Student: The target is the UPF0235 protein EKL02_04625 from Burkholderiales.

Target sequence: MSRKEGKPATACLRLQVQVMPNAKRTGVAGMHGDALKIRLQAQPVEGKANEALVRFVADALALPKSAVAVSHGATSRRKLLEIVAPGMTTESVREALLARANAE

Starting minibinder: MSVEEYVRRIERELREFPESLRILRAQLMSIVKKALRIRKNARELKLMYAVAKAWYRGTEENVREEGMDPREAEQIKRVLRLIMRMIERLIREQ

Predicted complex (target, then binder):
């Protein structure tokens, strides 16, 4: 048994998101280009929006909050999330989250 | 098979995971625990099914694309199939 060189067990998935703050309800709003659109109830203040985003994504994927972090774009609506989810891919994570858009 | 039997089988399979899959073992158990917490909510159960299915598909892709050990992948997929069937059982109870 061997792991592919360069992909350690703690490797992170990277997911581009476009945040839409001040929403009535937190949820998935579809795609904007290659970024997943996420509506957040939180105000457009960096700390609150990032906290709400991490909480939403972790809960949606049944992951602990520590598995999800904003790695880039902390002060931007376009953010890059790092997600520790061995056995998933960025595409499969996107699919799971997009299921929530259809459920609304 | 009852939901309790699914949980017992899932726990047994997870105990056999090697140490290299420790993080994944915890994450798969987290899916089980969440499904049980929301067991009265068919909408949320369907969303959790989608998470499990996405994990299953991602595991298959990682074998093909990233060289994941096929034996480890089969362990993961067996648990995910049990999780998906457990969730289907919970949905039918609605």
């Amino acid at each position: 048994m061997s792991r592919k060189e360069g992909k350690p067990a703690t490797a992170c998935l990277r997911l581009q998101v476009q945040v839409m703050p001040n929403a009535k309800r937190t949820g998935v709003a579809g795609m904007h280009g290659d970024a997943l659109k996420i509506r957040l109830q939180a105000q457009p203040v960096e700390g609150k929006a990032n906290e709400a985003l991490v909480r939403f994504v972790a809960d949606a994927l049944a992951l602990p909050k520590s598995a999800v972090a904003v790695s880039h774009g902390a002060t931007s609506r376009r953010k890059l999330l790092e997600i520790v989810a061995p056995g998933m891919t960025t595409e499969s994570v996107r699919e799971a989250l997009l299921a929530r858009a259809n459920a609304e | 098979m009852s939901v309790e039997e699914y949980v017992r089988r899932i726990e047994r399979e997870l105990r056999e995971f090697p140490e290299s899959l420790r993080i994944l073992r915890a994450q798969l158990m987290s899916i089980v625990k969440k499904a049980l917490r929301i067991r009265k909510n068919a909408r949320e159960l369907k969303l959790m099914y989608a998470v499990a299915k996405a994990w299953y598909r991602g595991t298959e892709e990682n074998v093909r694309e990233e060289g994941m050990d096929p034996r480890e992948a089969e362990q993961i997929k067996r648990v995910l199939r049990l999780i998906m069937r457990m969730i289907e059982r919970l949905i039918r109870e609605q």

Tutor: Every structure and outcome here is a computed prediction, with nothing measured in a lab.

Student: The first trial is Ala54Ile, in the binder's third helix. Ala54 rests against target Ser92 and hydrogen-bonds to it through its backbone. Would the variant be a stronger or a weaker candidate?

Tutor: Far weaker, the prediction suggests. No reliable binding pose emerges, perhaps because branched isoleucine needs more room than this spot offers.

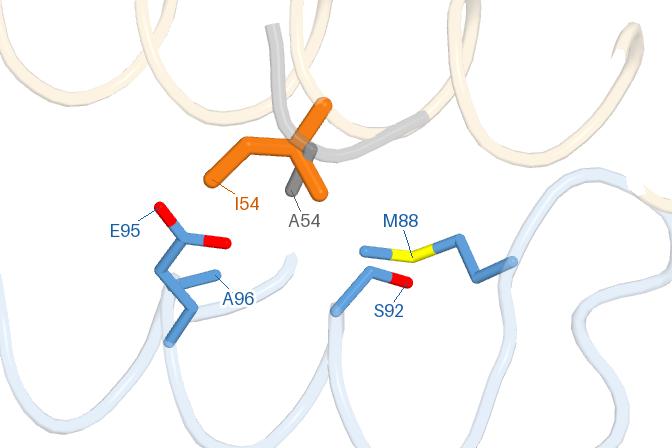
Ala54Ile near target Met88, Ser92, Glu95 and Ala96, with the old side chain gray, the new one orange and target residues blue. In every panel, a dashed line is a polar contact in that particular model; only those that persist from model to model count as bonds in the text.

Student: In the binder's second helix, Ile23 lies against target Pro86. Does Ile23Asn raise, lower or preserve binding?

Tutor: It lowers predicted binding. Asparagine finds no lasting partner, and binder Lys34 and Trp55 lose their packing against target Ala62 and Leu63, respectively. A polar amide probably suits the proline ring less well than a hydrocarbon does.

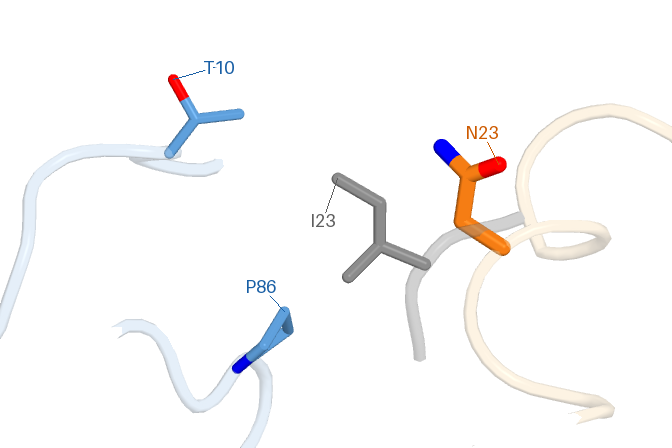
Ile23Asn beside target Thr10 and Pro86.

Student: Binder Ser30, also in helix two, hydrogen-bonds to the backbone of target Ala62. How would you describe the impact of Ser30Thr?

Tutor: Negative, as modelled. Threonine and binder Ile31 now touch Ala62, but the hydrogen bond disappears, as does the one from binder Arg43 to the backbone of target Ala103. The added packing apparently fails to compensate.

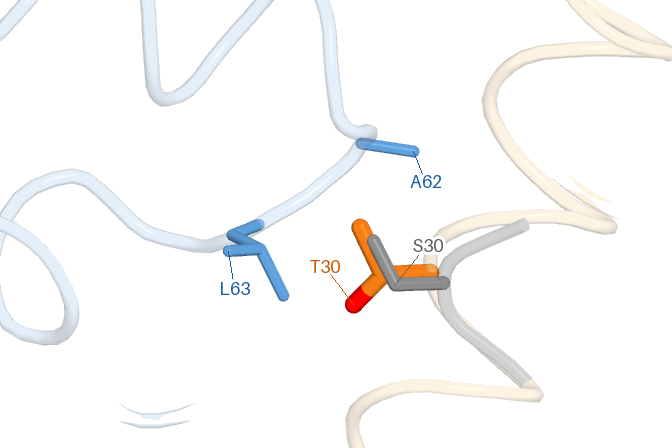
Ser30Thr with target Ala62 and Leu63.

Student: Back at binder Ala54, against target Ser92, does Ala54Ser make a better binder?

Tutor: No, it is predicted to make a worse one. Serine still touches Ser92, but without the backbone hydrogen bond. Even a hydroxyl may be awkward in such close quarters.

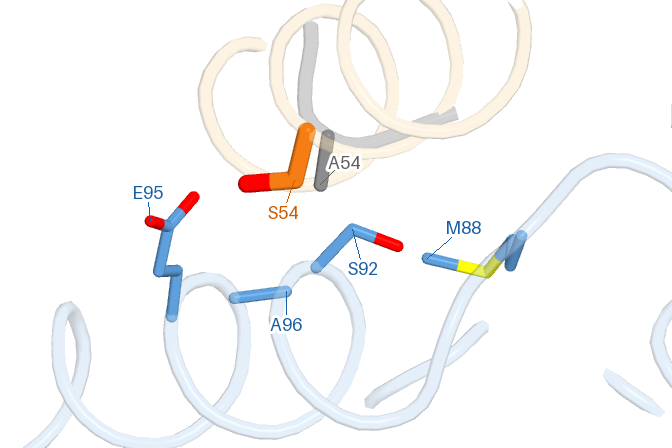
Ala54Ser among target Met88, Ser92, Glu95 and Ala96.

Student: Suppose someone swaps in Ala54His at that same contact with target Ser92. Would that be an upgrade?

Tutor: No, a steep downgrade is expected. The binder cannot be placed with confidence, plausibly because the ring holds apart surfaces that alanine lets meet.

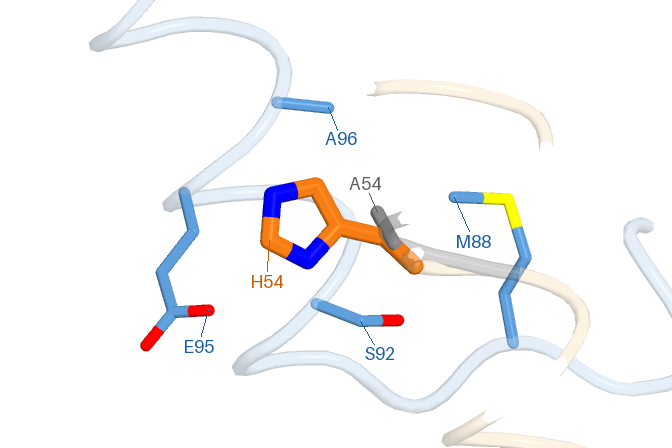
Ala54His with target Met88, Ser92, Glu95 and Ala96.

Student: Binder Asn62, in helix three, hydrogen-bonds to target Lys7. Would Asn62Leu be a stronger or a weaker candidate?

Tutor: Far stronger, by prediction. Leucine gives up that bond and settles against target Gly87 and Thr89. Covering this loop with a nonpolar side chain seems worth more than a bond to a flexible lysine. This variant becomes the incumbent, the design that further replacements build on.

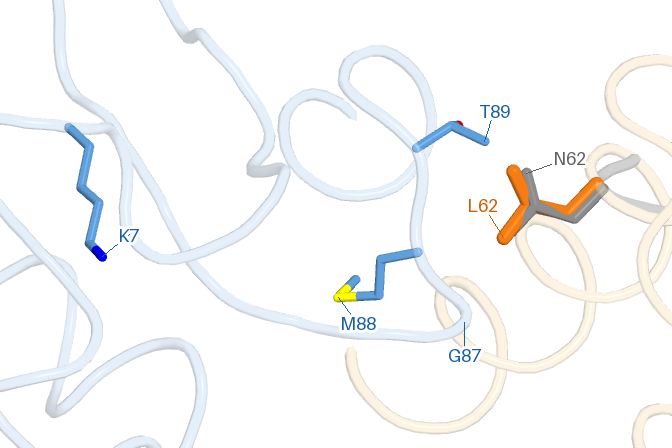
Asn62Leu near target Lys7, Gly87, Met88 and Thr89.

Student: In the incumbent, Ala54 nestles against target Ser92 and Ala96. Does Ala54Val raise, lower or preserve binding?

Tutor: It sharply lowers modelled binding and leaves no dependable pose. Polar and nonpolar replacements both lose to alanine here, which points to size as the likely constraint.

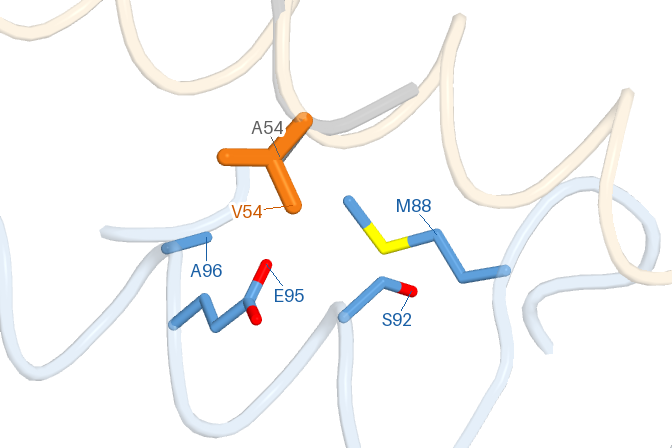
Ala54Val beside target Met88, Ser92, Glu95 and Ala96.

Student: A helical turn along, binder Gly58 just grazes target Gly87, Met88, Thr89 and Ser92. What is the impact of Gly58Leu?

Tutor: Strongly negative in the prediction, with no convincing complex. Leucine generally suits helices better than glycine, but having no side chain here probably lets the helix approach the target loop.

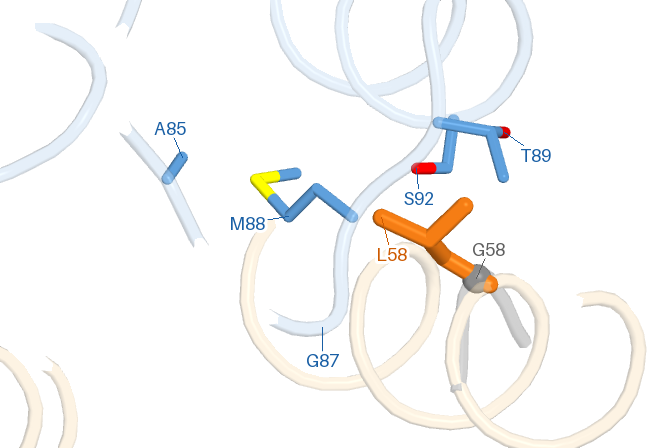
Gly58Leu laid onto the earlier design's pose, with target Ala85, Gly87, Met88, Thr89 and Ser92.

Student: Binder Lys34, in helix two, forms a salt bridge with target Asp59, hydrogen-bonds to its backbone and touches target Ala62. Does Lys34His make a better binder?

Tutor: No, a much worse one, as computed. Histidine keeps no stable contact with the target. Shorter and mostly uncharged, it presumably lacks what lysine offers the aspartate.

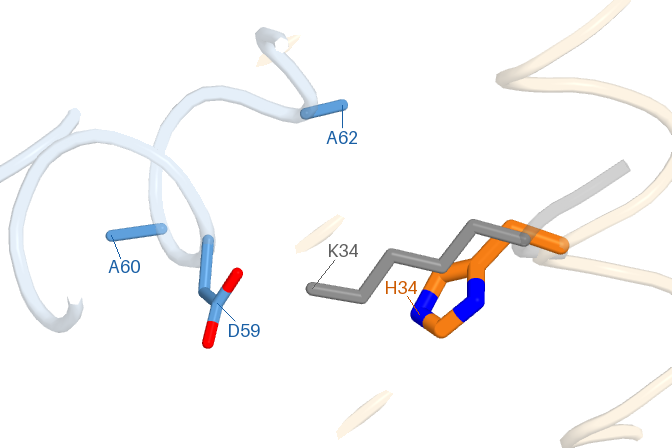
Lys34His near target Asp59, Ala60 and Ala62.

Student: Leu24, in the same binder helix, leans on target Pro86. Would swapping in Leu24Lys be an upgrade?

Tutor: No, a large predicted downgrade, and the pose becomes uncertain. Pressing a charged side chain against proline may cost it water without supplying a partner.

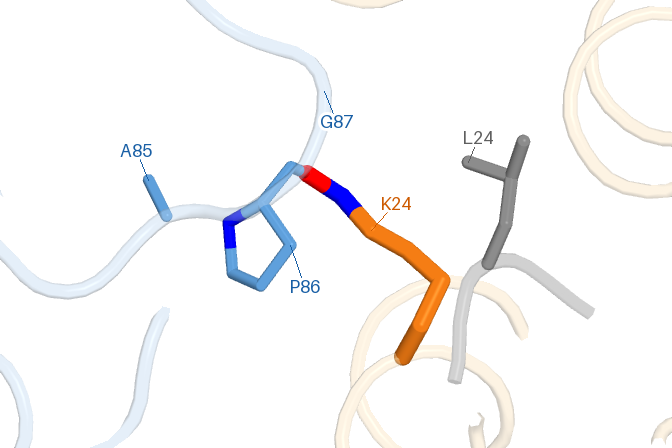
Leu24Lys with target Ala85, Pro86 and Gly87.

Student: Binder Glu44, in helix three, makes a salt bridge with target Arg100. Is Glu44Gln a stronger or a weaker candidate?

Tutor: Weaker, according to the prediction. Glutamine holds no steady contact despite its similar shape, suggesting that the negative charge is what matters.

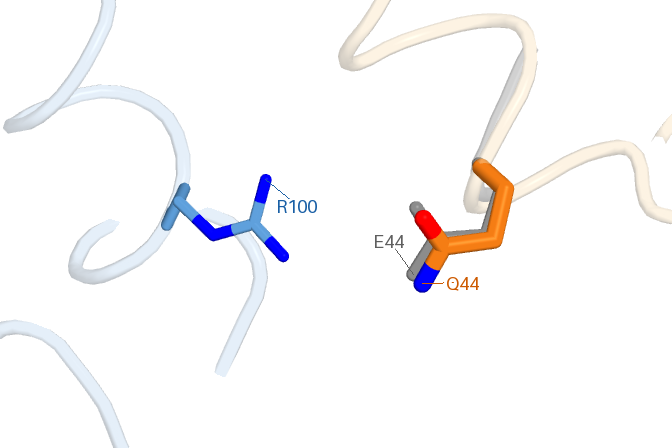
Glu44Gln beside target Arg100.

Student: Further along that helix, binder Glu61 touches and hydrogen-bonds to target Thr89. Does Glu61Arg raise, lower or preserve binding?

Tutor: It lowers computed binding. Arginine still touches Thr89 and gains a salt bridge with target Glu91, but loses the hydrogen bond. The new charge pair may be worth less than that bond.

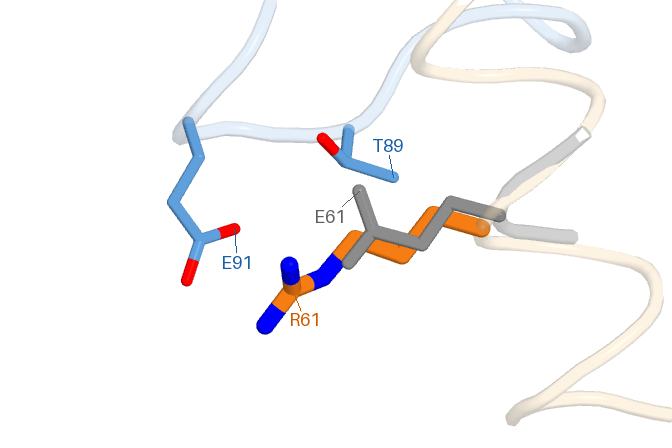
Glu61Arg with target Thr89 and Glu91.

Student: Binder Ile23 contacts target Pro86, while binder Ser30 bonds to the backbone of target Ala62. How would you describe the impact of Ile23Leu + Ser30Lys?

Tutor: Very negative, as modelled. Leucine loses hold of Pro86, lysine trades the backbone bond for contact with target Pro64, and binder Trp55 comes off target Leu63. Isoleucine's particular shape may matter, but neither replacement can be blamed alone.

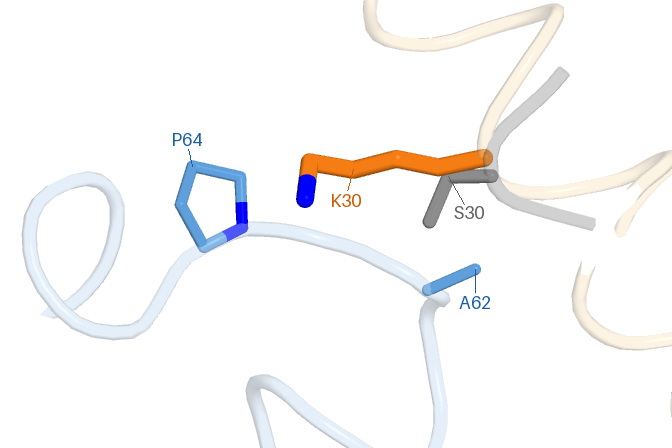
Ser30Lys near target Ala62 and Pro64.

Student: Returning to binder Lys34, which pairs with target Asp59 and touches target Ala62, does Lys34Ile make a better binder?

Tutor: No, a far worse one is predicted, with no trustworthy pose. Isoleucine's side chain can supply neither salt bridge nor hydrogen bond. As with histidine, lost reach and charge are the likely cause.

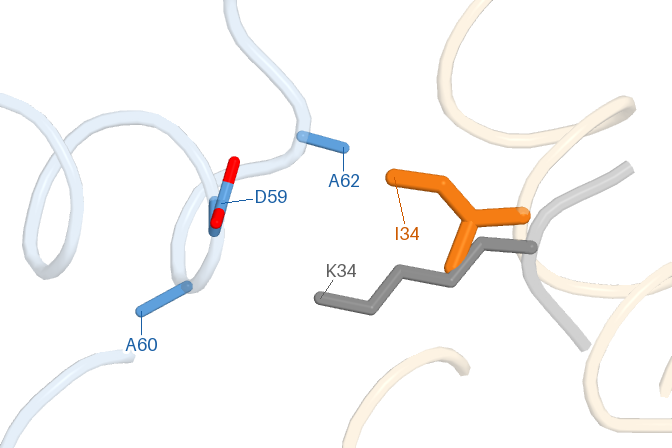
Lys34Ile beside target Asp59, Ala60 and Ala62.

Student: In helix three, binder Val51 touches target Leu61. Binder Trp55 covers target Leu63, Ala85, Gly87 and Met88 and hydrogen-bonds to the backbone of Pro86. Would Val51Phe + Trp55Val be an upgrade?

Tutor: No, a major downgrade in the prediction. Phenylalanine reaches target Leu61, Met88 and Ala96, valine touches only Met88, and the binder shifts. Its Gln27 now bonds to the target backbone at Leu61 instead of Val84 and touches Ala62, while its Ser30 and Lys34 lose their bonds to the target backbone. Moving the bulk seems to unseat helix two, though each replacement's share is unknown.

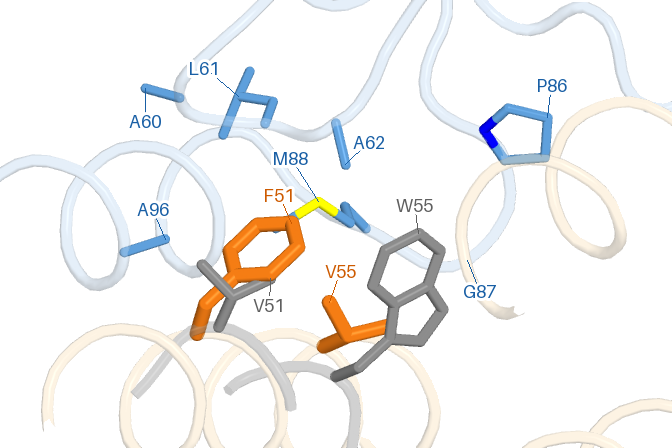
Val51Phe + Trp55Val with target Leu61, Ala62, Pro86, Gly87, Met88 and Ala96.

Student: The incumbent still has Trp55 over the target loop around Pro86, and Glu61 bonded to target Thr89. Would Trp55Arg + Glu61Gln be a stronger or a weaker candidate?

Tutor: Stronger, the prediction says, so both are kept. Arginine retains the bond to the Pro86 backbone and the contact with target Met88. Glutamine keeps its packing and bond with Thr89 and also hydrogen-bonds to target Glu91. Elsewhere, binder Ala54 gains contact with target Glu95, while binder Ser30 loses its bond to target Ala62. Arginine may preserve tryptophan's key role while glutamine removes a negative charge near Glu91, but neither is tested alone.

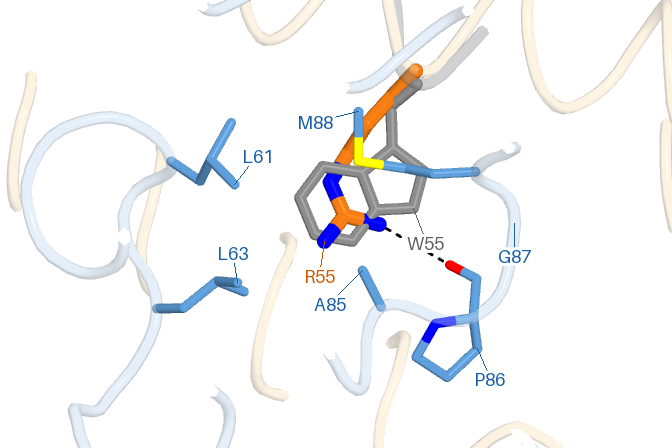
Trp55Arg among target Leu61, Leu63, Ala85, Pro86, Gly87 and Met88.

Student: Which design comes out best overall?

Tutor: The one carrying Trp55Arg + Glu61Gln + Asn62Leu. It is predicted to bind far better than the start, with a confidently modelled interface.

Final sequence: MSVEEYVRRIERELREFPESLRILRAQLMSIVKKALRIRKNARELKLMYAVAKARYRGTEQLVREEGMDPREAEQIKRVLRLIMRMIERLIREQ

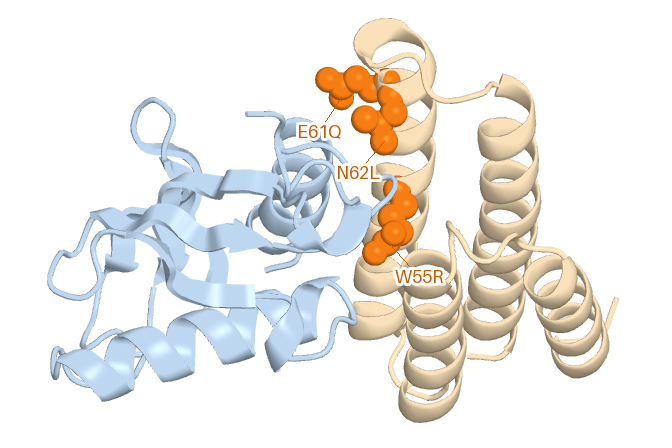
The whole final complex, with the target pale blue, the binder pale orange and side chains that differ from the start as orange spheres.

Student: So what does this target want from a binder?

Tutor: The predictions favor a close fit around the target loop from Val84 to Thr89. The binder's nonpolar Ile23 and Leu24 cover Pro86, and its Leu62 covers Gly87 and Thr89. Binder Gln27, Arg55 and Thr59 hydrogen-bond to the loop's backbone, while a neutral Gln61 bonds to target Thr89 and Glu91. Nearby, hydrophobic binder Val51 meets target Leu61, and binder Leu47 lies along the target helix around Ala99.

They also favor complementary charges: binder Lys34 with target Asp59, and binder Glu44 with target Arg100. Binder Arg57 pairs with target Glu95 too, though no trial tests it.

They disfavor anything larger than alanine at binder position 54, bulk at 58, polar or charged replacements at 23 and 24, and loss of charge at 34 or 44. A new contact is no guarantee of improvement, especially when it displaces a hydrogen bond, as with Ser30Thr and Glu61Arg.